# Side-chain swaps in a minibinder against phosphoribosylglycinamide formyltransferase 1

The target was phosphoribosylglycinamide formyltransferase 1 from Gammaproteobacteria.

Target sequence: MKKIVVLISGHGMNLQALIDACKSSYINAEIVGVFSNKSDAFGLQRAKSAGIFTALFCVATTPTTSTWIAILVMK

Starting binder sequence: MEKILRIVRRFIEHIQRNGIRDEPVTIELDDGTIVTGTPVEEEILSPSGPRSIVVYVFDSPDGDELSIVIDYDPQ

Modelled complex:
């Protein structure tokens, strides 16, 4: 069984295609999480309607060179 | 799920720092484990026809394959 994570920023068109394919058993995979950098991304609603774990991530860049990611779990 | 979240966090940090380049991504986890994600082009069926997506395929230490799909809007 393959496990899939989807990173989205907006409409989630490819996410929806994957959701449909998994539900119809066209692909033998499970979407285990959907992560968005935007809280208003419609793709989050697509994931929630399908019962898939969702979370936001926040990108921070320090003034020098470092980038780090905060993940906020949304219920 | 915890190991998946660790991989996802490091992957997001990588693409934010380096961009999405259709190149293998190597990630070192906090415990020293090294995982490599290889980009693969896949097609999935949708009501409007086949969709082409790029998937980063990671070998999981737990024996399950993990795929990360990037579904960002063009803007």
């Amino acid at each position: 069984m393959k496990k899939i994570v989807v990173l989205i920023s907006g409409h989630g068109m490819n996410l929806q295609a994957l959701i449909d394919a998994c539900k119809s058993s066209y692909i033998n995979a499970e979407i285990v999480g959907v992560f968005s950098n935007k809280s208003d991304a419609f793709g989050l609603q697509r994931a929630k309607s399908a019962g898939i774990f969702t979370a936001l991530f926040c990108v921070a860049t320090t003034p020098t060179t470092s980038t780090w990611i905060a993940i906020l779990v949304m219920k | 799920m915890e190991k998946i979240l660790r991989i996802v966090r490091r992957f997001i940090e990588h693409i934010q720092r380096n961009g999405i380049r259709d190149e293998p991504v190597t990630i070192e986890l906090d415990d020293g484990t090294i995982v490599t994600g290889t980009p693969v082009e896949e097609e999935i069926l949708s009501p409007s026809g086949p969709r082409s997506i790029v998937v980063y395929v990671f070998d999981s230490p737990d024996g399950d394959e993990l795929s990360i799909v990037i579904d960002y809007d063009p803007q």

All structures and outcomes here are computational predictions, and none was measured in an assay.

## Y72->R

The first step examined Y72->R in the binder, and the predicted call was reduced binding. The loop tyrosine had rested against target L7, I8 and S9, whereas arginine only grazed S9. A flexible, charged chain probably substituted poorly for a ring on this largely nonpolar patch. The starting design remained the parent sequence.

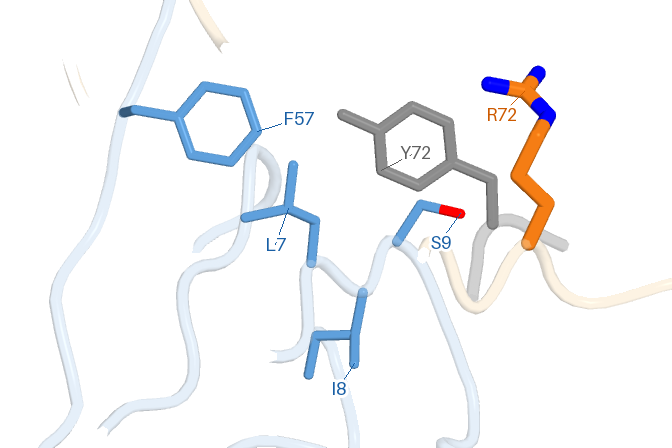
Y72->R beside target L7, I8, S9 and F57, with the old side chain gray, the new one orange and target residues blue. Only one of the repeated predictions is pictured each time, with dashes for its possible hydrogen bonds; the text counts only contacts that most of the models share.

## Y72->P

Binding was evaluated for Y72->P, which was predicted to hurt it greatly. Proline kept none of the tyrosine's contacts, and binder D73 lost its hydrogen bond to the backbone of target H11. Besides removing the aromatic ring, proline may have bent the loop unfavorably. The swap was discarded.

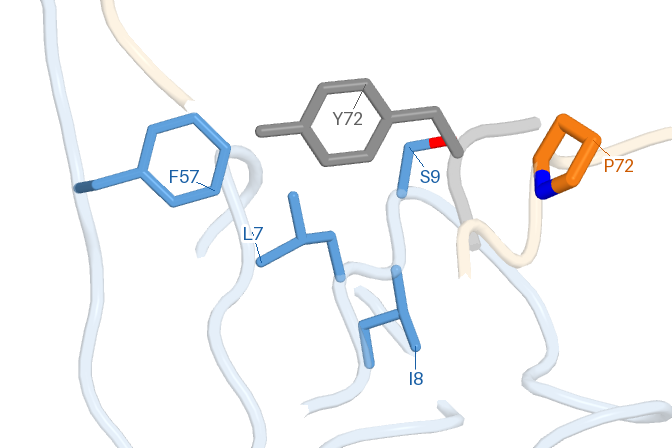
Y72->P with target L7, I8, S9 and F57.

## I70->F

Grafting I70->F onto the parent sequence loosened its modelled grip. In the binder's fourth strand, phenylalanine lay against target L7, which isoleucine had only brushed. However, binder V8, R51 and V69 lost contact with target F35, M13 and V6, respectively, suggesting that the ring disturbed the surrounding fit. I70 was retained.

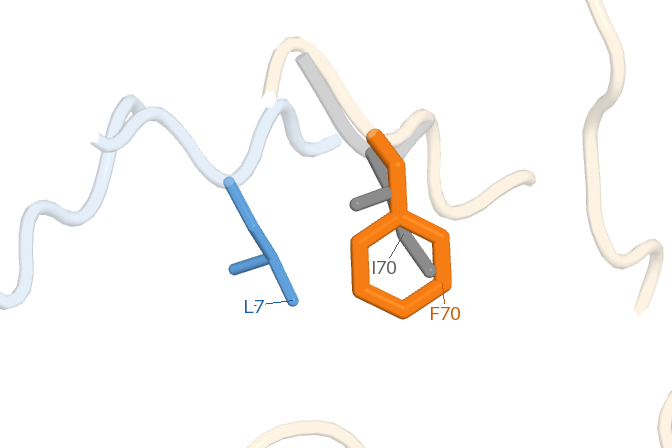
I70->F next to target L7.

## L45->P

For L45->P, the predicted call was enhanced binding. Leucine and proline, in the binder's second strand, both leaned on target Y26, so the contacts did not explain the gain. Proline often sits well against aromatic rings and also stiffens the backbone, either of which might have contributed. This variant became the parent sequence.

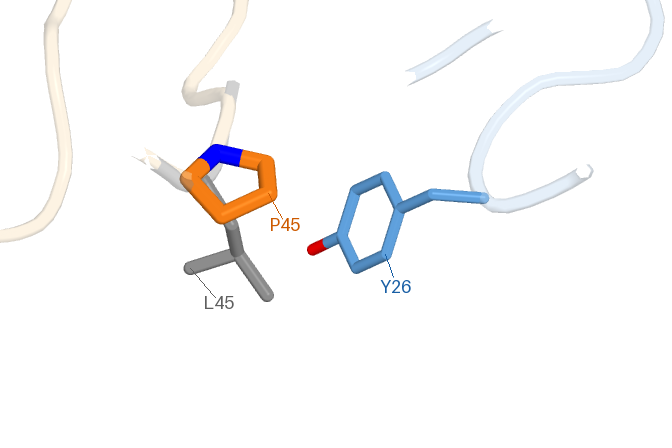
L45->P next to target Y26.

## D73->P

Evaluation of D73->P indicated a large loss of predicted binding. The binder's loop aspartate had touched target G10 and H11 and formed hydrogen bonds with S9 and with both the backbone and side chain of H11. Proline merely skimmed S9, and binder D71 lost its backbone bond to that residue. Lacking a carboxylate and an amide hydrogen, proline was presumably unable to sustain this network. It was not kept.

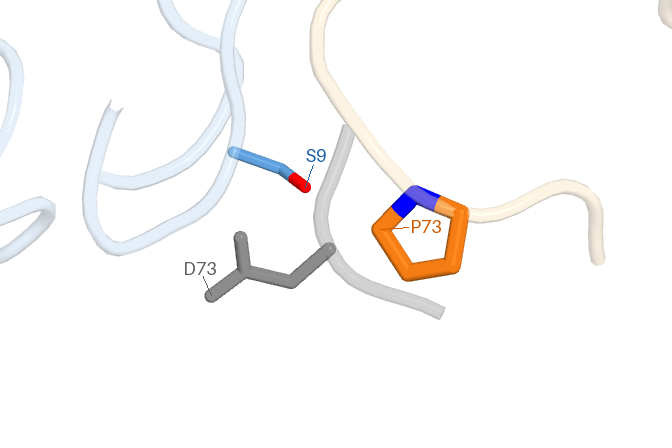
D73->P near target S9, with the old binder laid onto the new pose.

## S67->Q

Introducing S67->Q left the modelled grip essentially unchanged. Both residues paired the binder's fourth strand with target K3 and V5 through backbone hydrogen bonds, which need no particular side chain. A bond from binder R9 to the backbone of target I69 disappeared at no evident cost. The parent sequence kept S67.

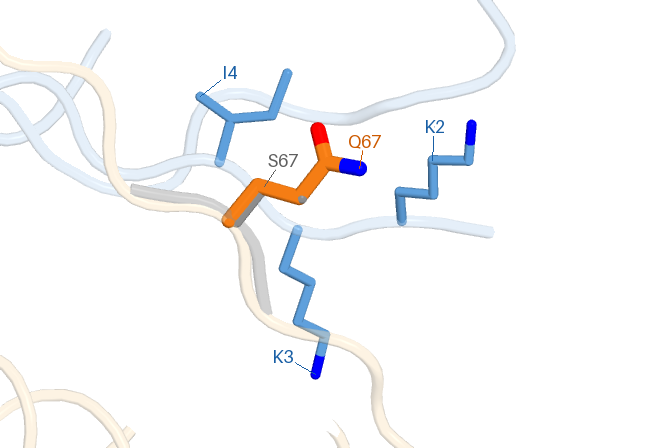
S67->Q alongside target K2, K3 and I4.

## D71->T/Y72->Q

The next step examined D71->T/Y72->Q, and the prediction was sharply reduced binding. D71, in the binder's fourth strand, had paired with the backbone of target L7 and S9. Its side chain had bonded to the backbone of target M13, N14 and L15 and to the N14 side chain. Threonine retained only the L7 pairing and a touch on N14, while glutamine made no lasting contact in place of Y72. The loss could not be apportioned between the swaps, and neither was kept.

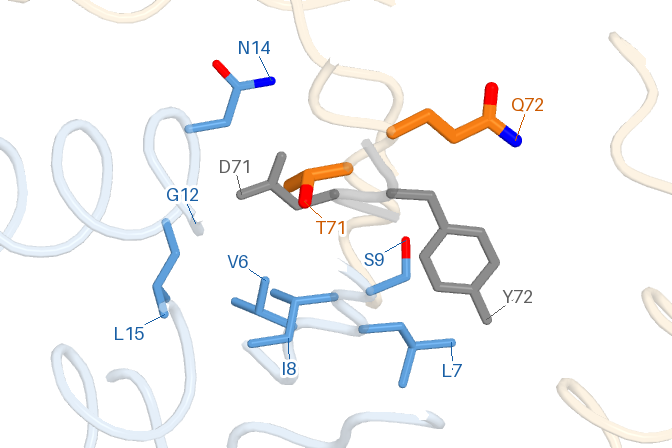
D71->T/Y72->Q among target V6, L7, I8, S9, G12, N14 and L15.

## V55->F

Binding was evaluated for V55->F, which helped in the prediction. Valine, in the binder's third strand, had made no consistent target contact, but phenylalanine reached target L18, also contacted by binder I53 and V69. Extending this hydrophobic cluster apparently outweighed the loss of hydrogen bonds from binder R9 to the target I69 backbone and from binder D71 to the target N14 side chain. F55 joined P45 in the parent sequence.

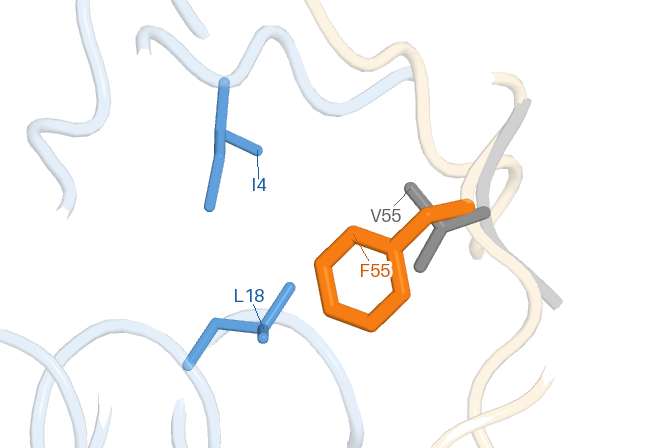
V55->F with target I4 and L18.

## Y72->E

Placing Y72->E in the parent sequence weakened its computed hold. Glutamate gave up target L7 and I8 and scarcely reached S9. As in the earlier swaps here, binder I12 and E13 also parted from target I69. With either charge disfavored, the missing ring seemed the likelier cause, and Y72 stayed.

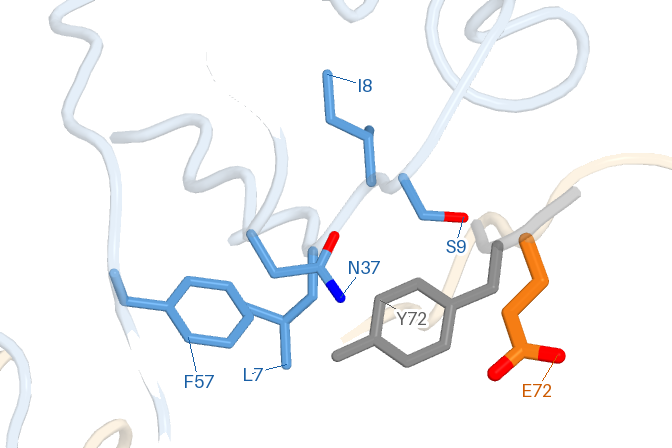
Y72->E with target L7, I8, S9, N37 and F57.

## R9->L/S67->D

For R9->L/S67->D, the predicted call was stronger binding. In the binder's helix, R9 had lain against target I69, whereas leucine met target A70 and L72. Neighboring contacts rearranged: binder L5 gained target L72, binder I12 moved from target I69 to A70, and binder E13 gained target W68. D67 preserved the strand pairing and added a salt bridge to target K2. Better nonpolar packing and charge complementarity were both plausible causes, but neither swap was tested alone. Both entered the parent sequence.

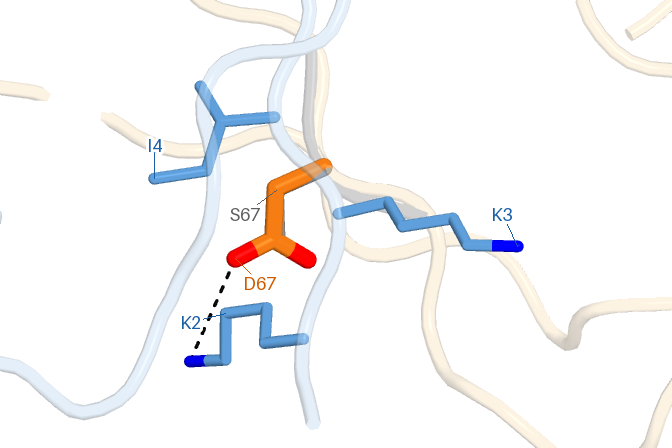
S67->D alongside target K2, K3 and I4.

## I44->S/D64->N

Evaluation of I44->S/D64->N showed that the pair badly hurt predicted binding. In the binder's second strand, serine traded isoleucine's nonpolar contact with target A17 for a hydrogen bond to target N14. Loop position 64 had no persistent contact before or after. Binder L5 and L9 also lost target L72. The contacts pointed toward position 44, although its effect was not isolated. Both swaps were dropped.

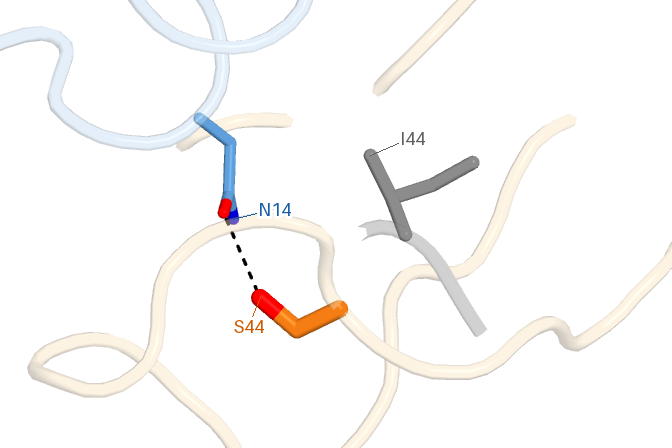
I44->S near target N14, with the old binder laid onto the new pose.

## D73->W

Grafting D73->W onto the parent sequence greatly loosened its modelled grip. Tryptophan kept the backbone hydrogen bond to target S9 but lost all contact with G10 and H11. Together with the proline result, this suggested that the target loop favored a small hydrogen-bonding side chain and that the S9 bond alone was insufficient. D73 was retained.

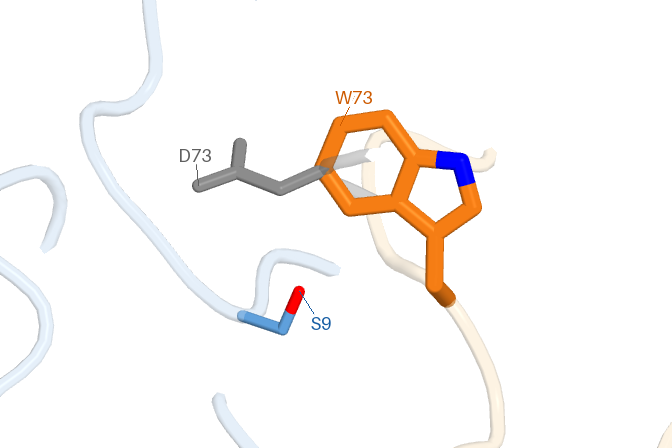
D73->W near target S9, with the old binder laid onto the new pose.

## R51->E

This step examined R51->E, and the predicted call was much weaker binding. From the binder's third strand, arginine had run along target M13 and hydrogen-bonded to N14. Glutamate only just reached N14, probably because it is shorter and cannot donate a hydrogen bond. Binder F55 also lost target L18, and binder D67 lost its salt bridge to target K2. The swap was rejected.

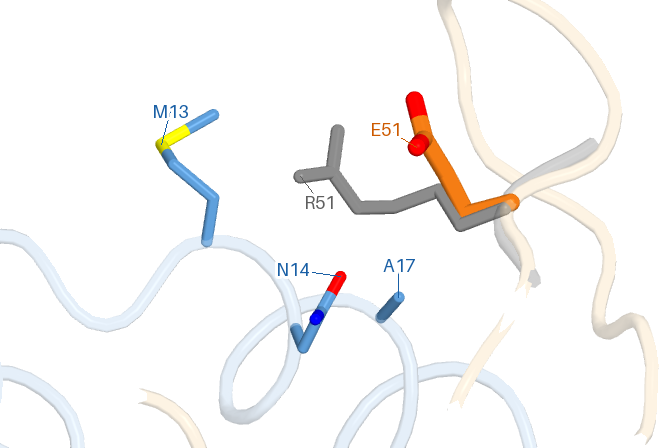
R51->E facing target M13, N14 and A17.

## E65->Q

Binding was evaluated for E65->Q, which was predicted neither to help nor to hurt appreciably. The binder's loop glutamate had formed a salt bridge with target K2 and a backbone bond with K3, while glutamine touched both only lightly. These peripheral interactions appeared dispensable, perhaps because binder D67 still engaged K2. The parent sequence was unchanged.

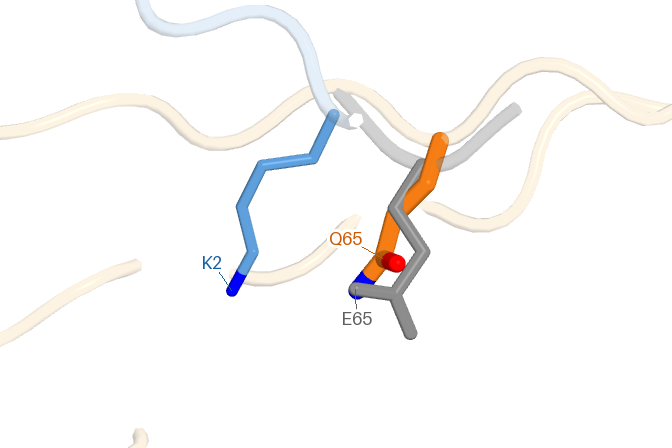
E65->Q next to target K2.

## V8->Y

Introducing V8->Y severely weakened the computed hold. In the binder's helix, tyrosine kept valine's contacts with target V5 and F35 and added L7. Yet binder L9, I12 and E13 lost target L72, A70 and W68, respectively. The bulky ring may have wedged the helix away from that target strand, and V8 was retained.

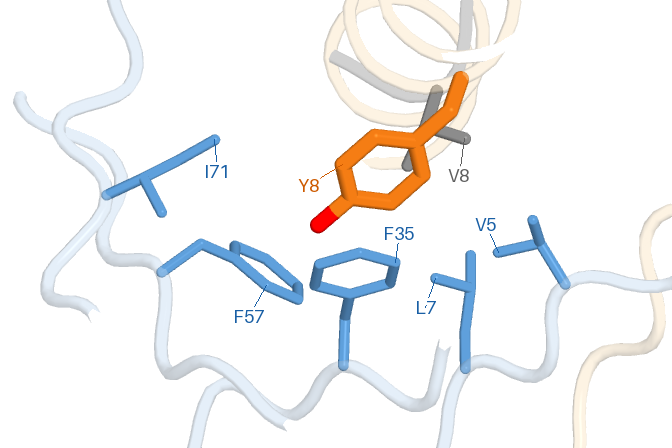
V8->Y among target V5, L7, F35, F57 and I71.

## D71->G

For D71->G, the predicted call was a steep drop in binding. Glycine lost the aspartate's hydrogen bonds to the backbone of target M13, N14 and L15, and the pose shifted. Position 71 now paired with target V5 and L7 instead of L7 and S9, while binder V69 paired with target K3 and binder D73 with target L7. This slip suggested that the carboxylate, by capping the start of the target helix, had held the strands in register. The swap was discarded.

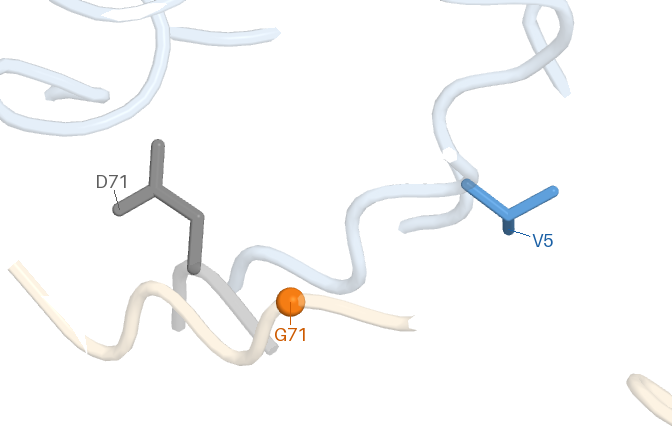
D71->G near target V5, with the old binder laid onto the new pose.

## Y72->W

Evaluation of Y72->W showed that it hurt predicted binding. Tryptophan still covered target I8 and S9 but missed L7, and binder L9 lost target L72. Aromatic character alone therefore seemed insufficient. Every replacement for Y72 had lost L7, suggesting that tyrosine's particular shape mattered, and it was kept.

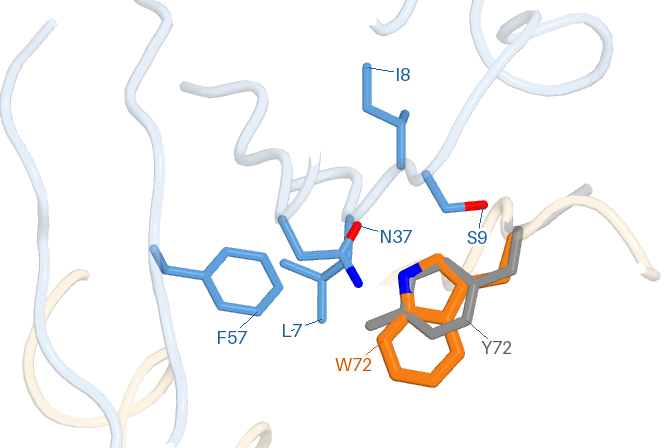
Y72->W with target L7, I8, S9, N37 and F57.

## Final design and target preferences

The best design carried R9->L/L45->P/V55->F/S67->D. It was predicted to bind far better than the starting design, with a confidently modelled interface.

Final binder sequence: MEKILRIVLRFIEHIQRNGIRDEPVTIELDDGTIVTGTPVEEEIPSPSGPRSIVFYVFDSPDGDELDIVIDYDPQ

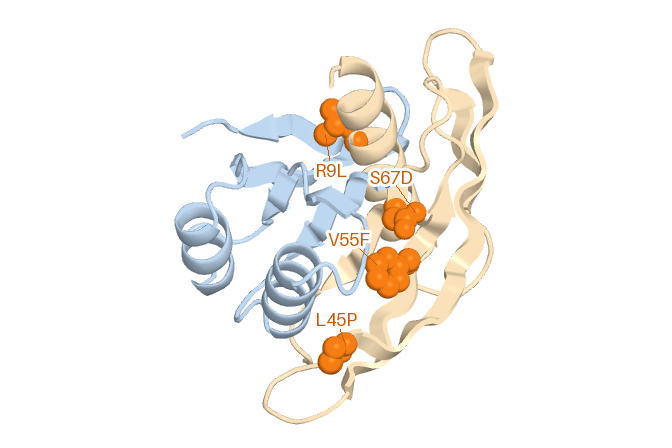
The final complex, with the target pale blue, the binder pale orange and side chains that differ from the start as orange spheres.

The predictions favored a binder strand paired with target K3, V5, L7 and S9 and ending in D71, Y72 and D73. These binder positions suited, respectively, a carboxylate capping the target helix, a tyrosine covering target L7 through S9, and a small hydrogen-bond acceptor at target H11. Binder position 51 favored a long hydrogen-bond donor beside target M13 and N14.

Around this core, the predictions favored well-fitted nonpolar side chains on the binder: a compact V8 against target V5 and F35, F55 reaching target L18, P45 against target Y26 and probably I44 against target A17. Binder L9 near target A70 and L72 and binder D67 near target K2 were favored as a pair, while binder position 65 tolerated losing its charge.

The predictions argued against stripping the side chain from binder position 71, any tested replacement at 72 or 73, charge reversal at 51, and aromatic bulk at 8 or 70, where an added local contact came with losses elsewhere.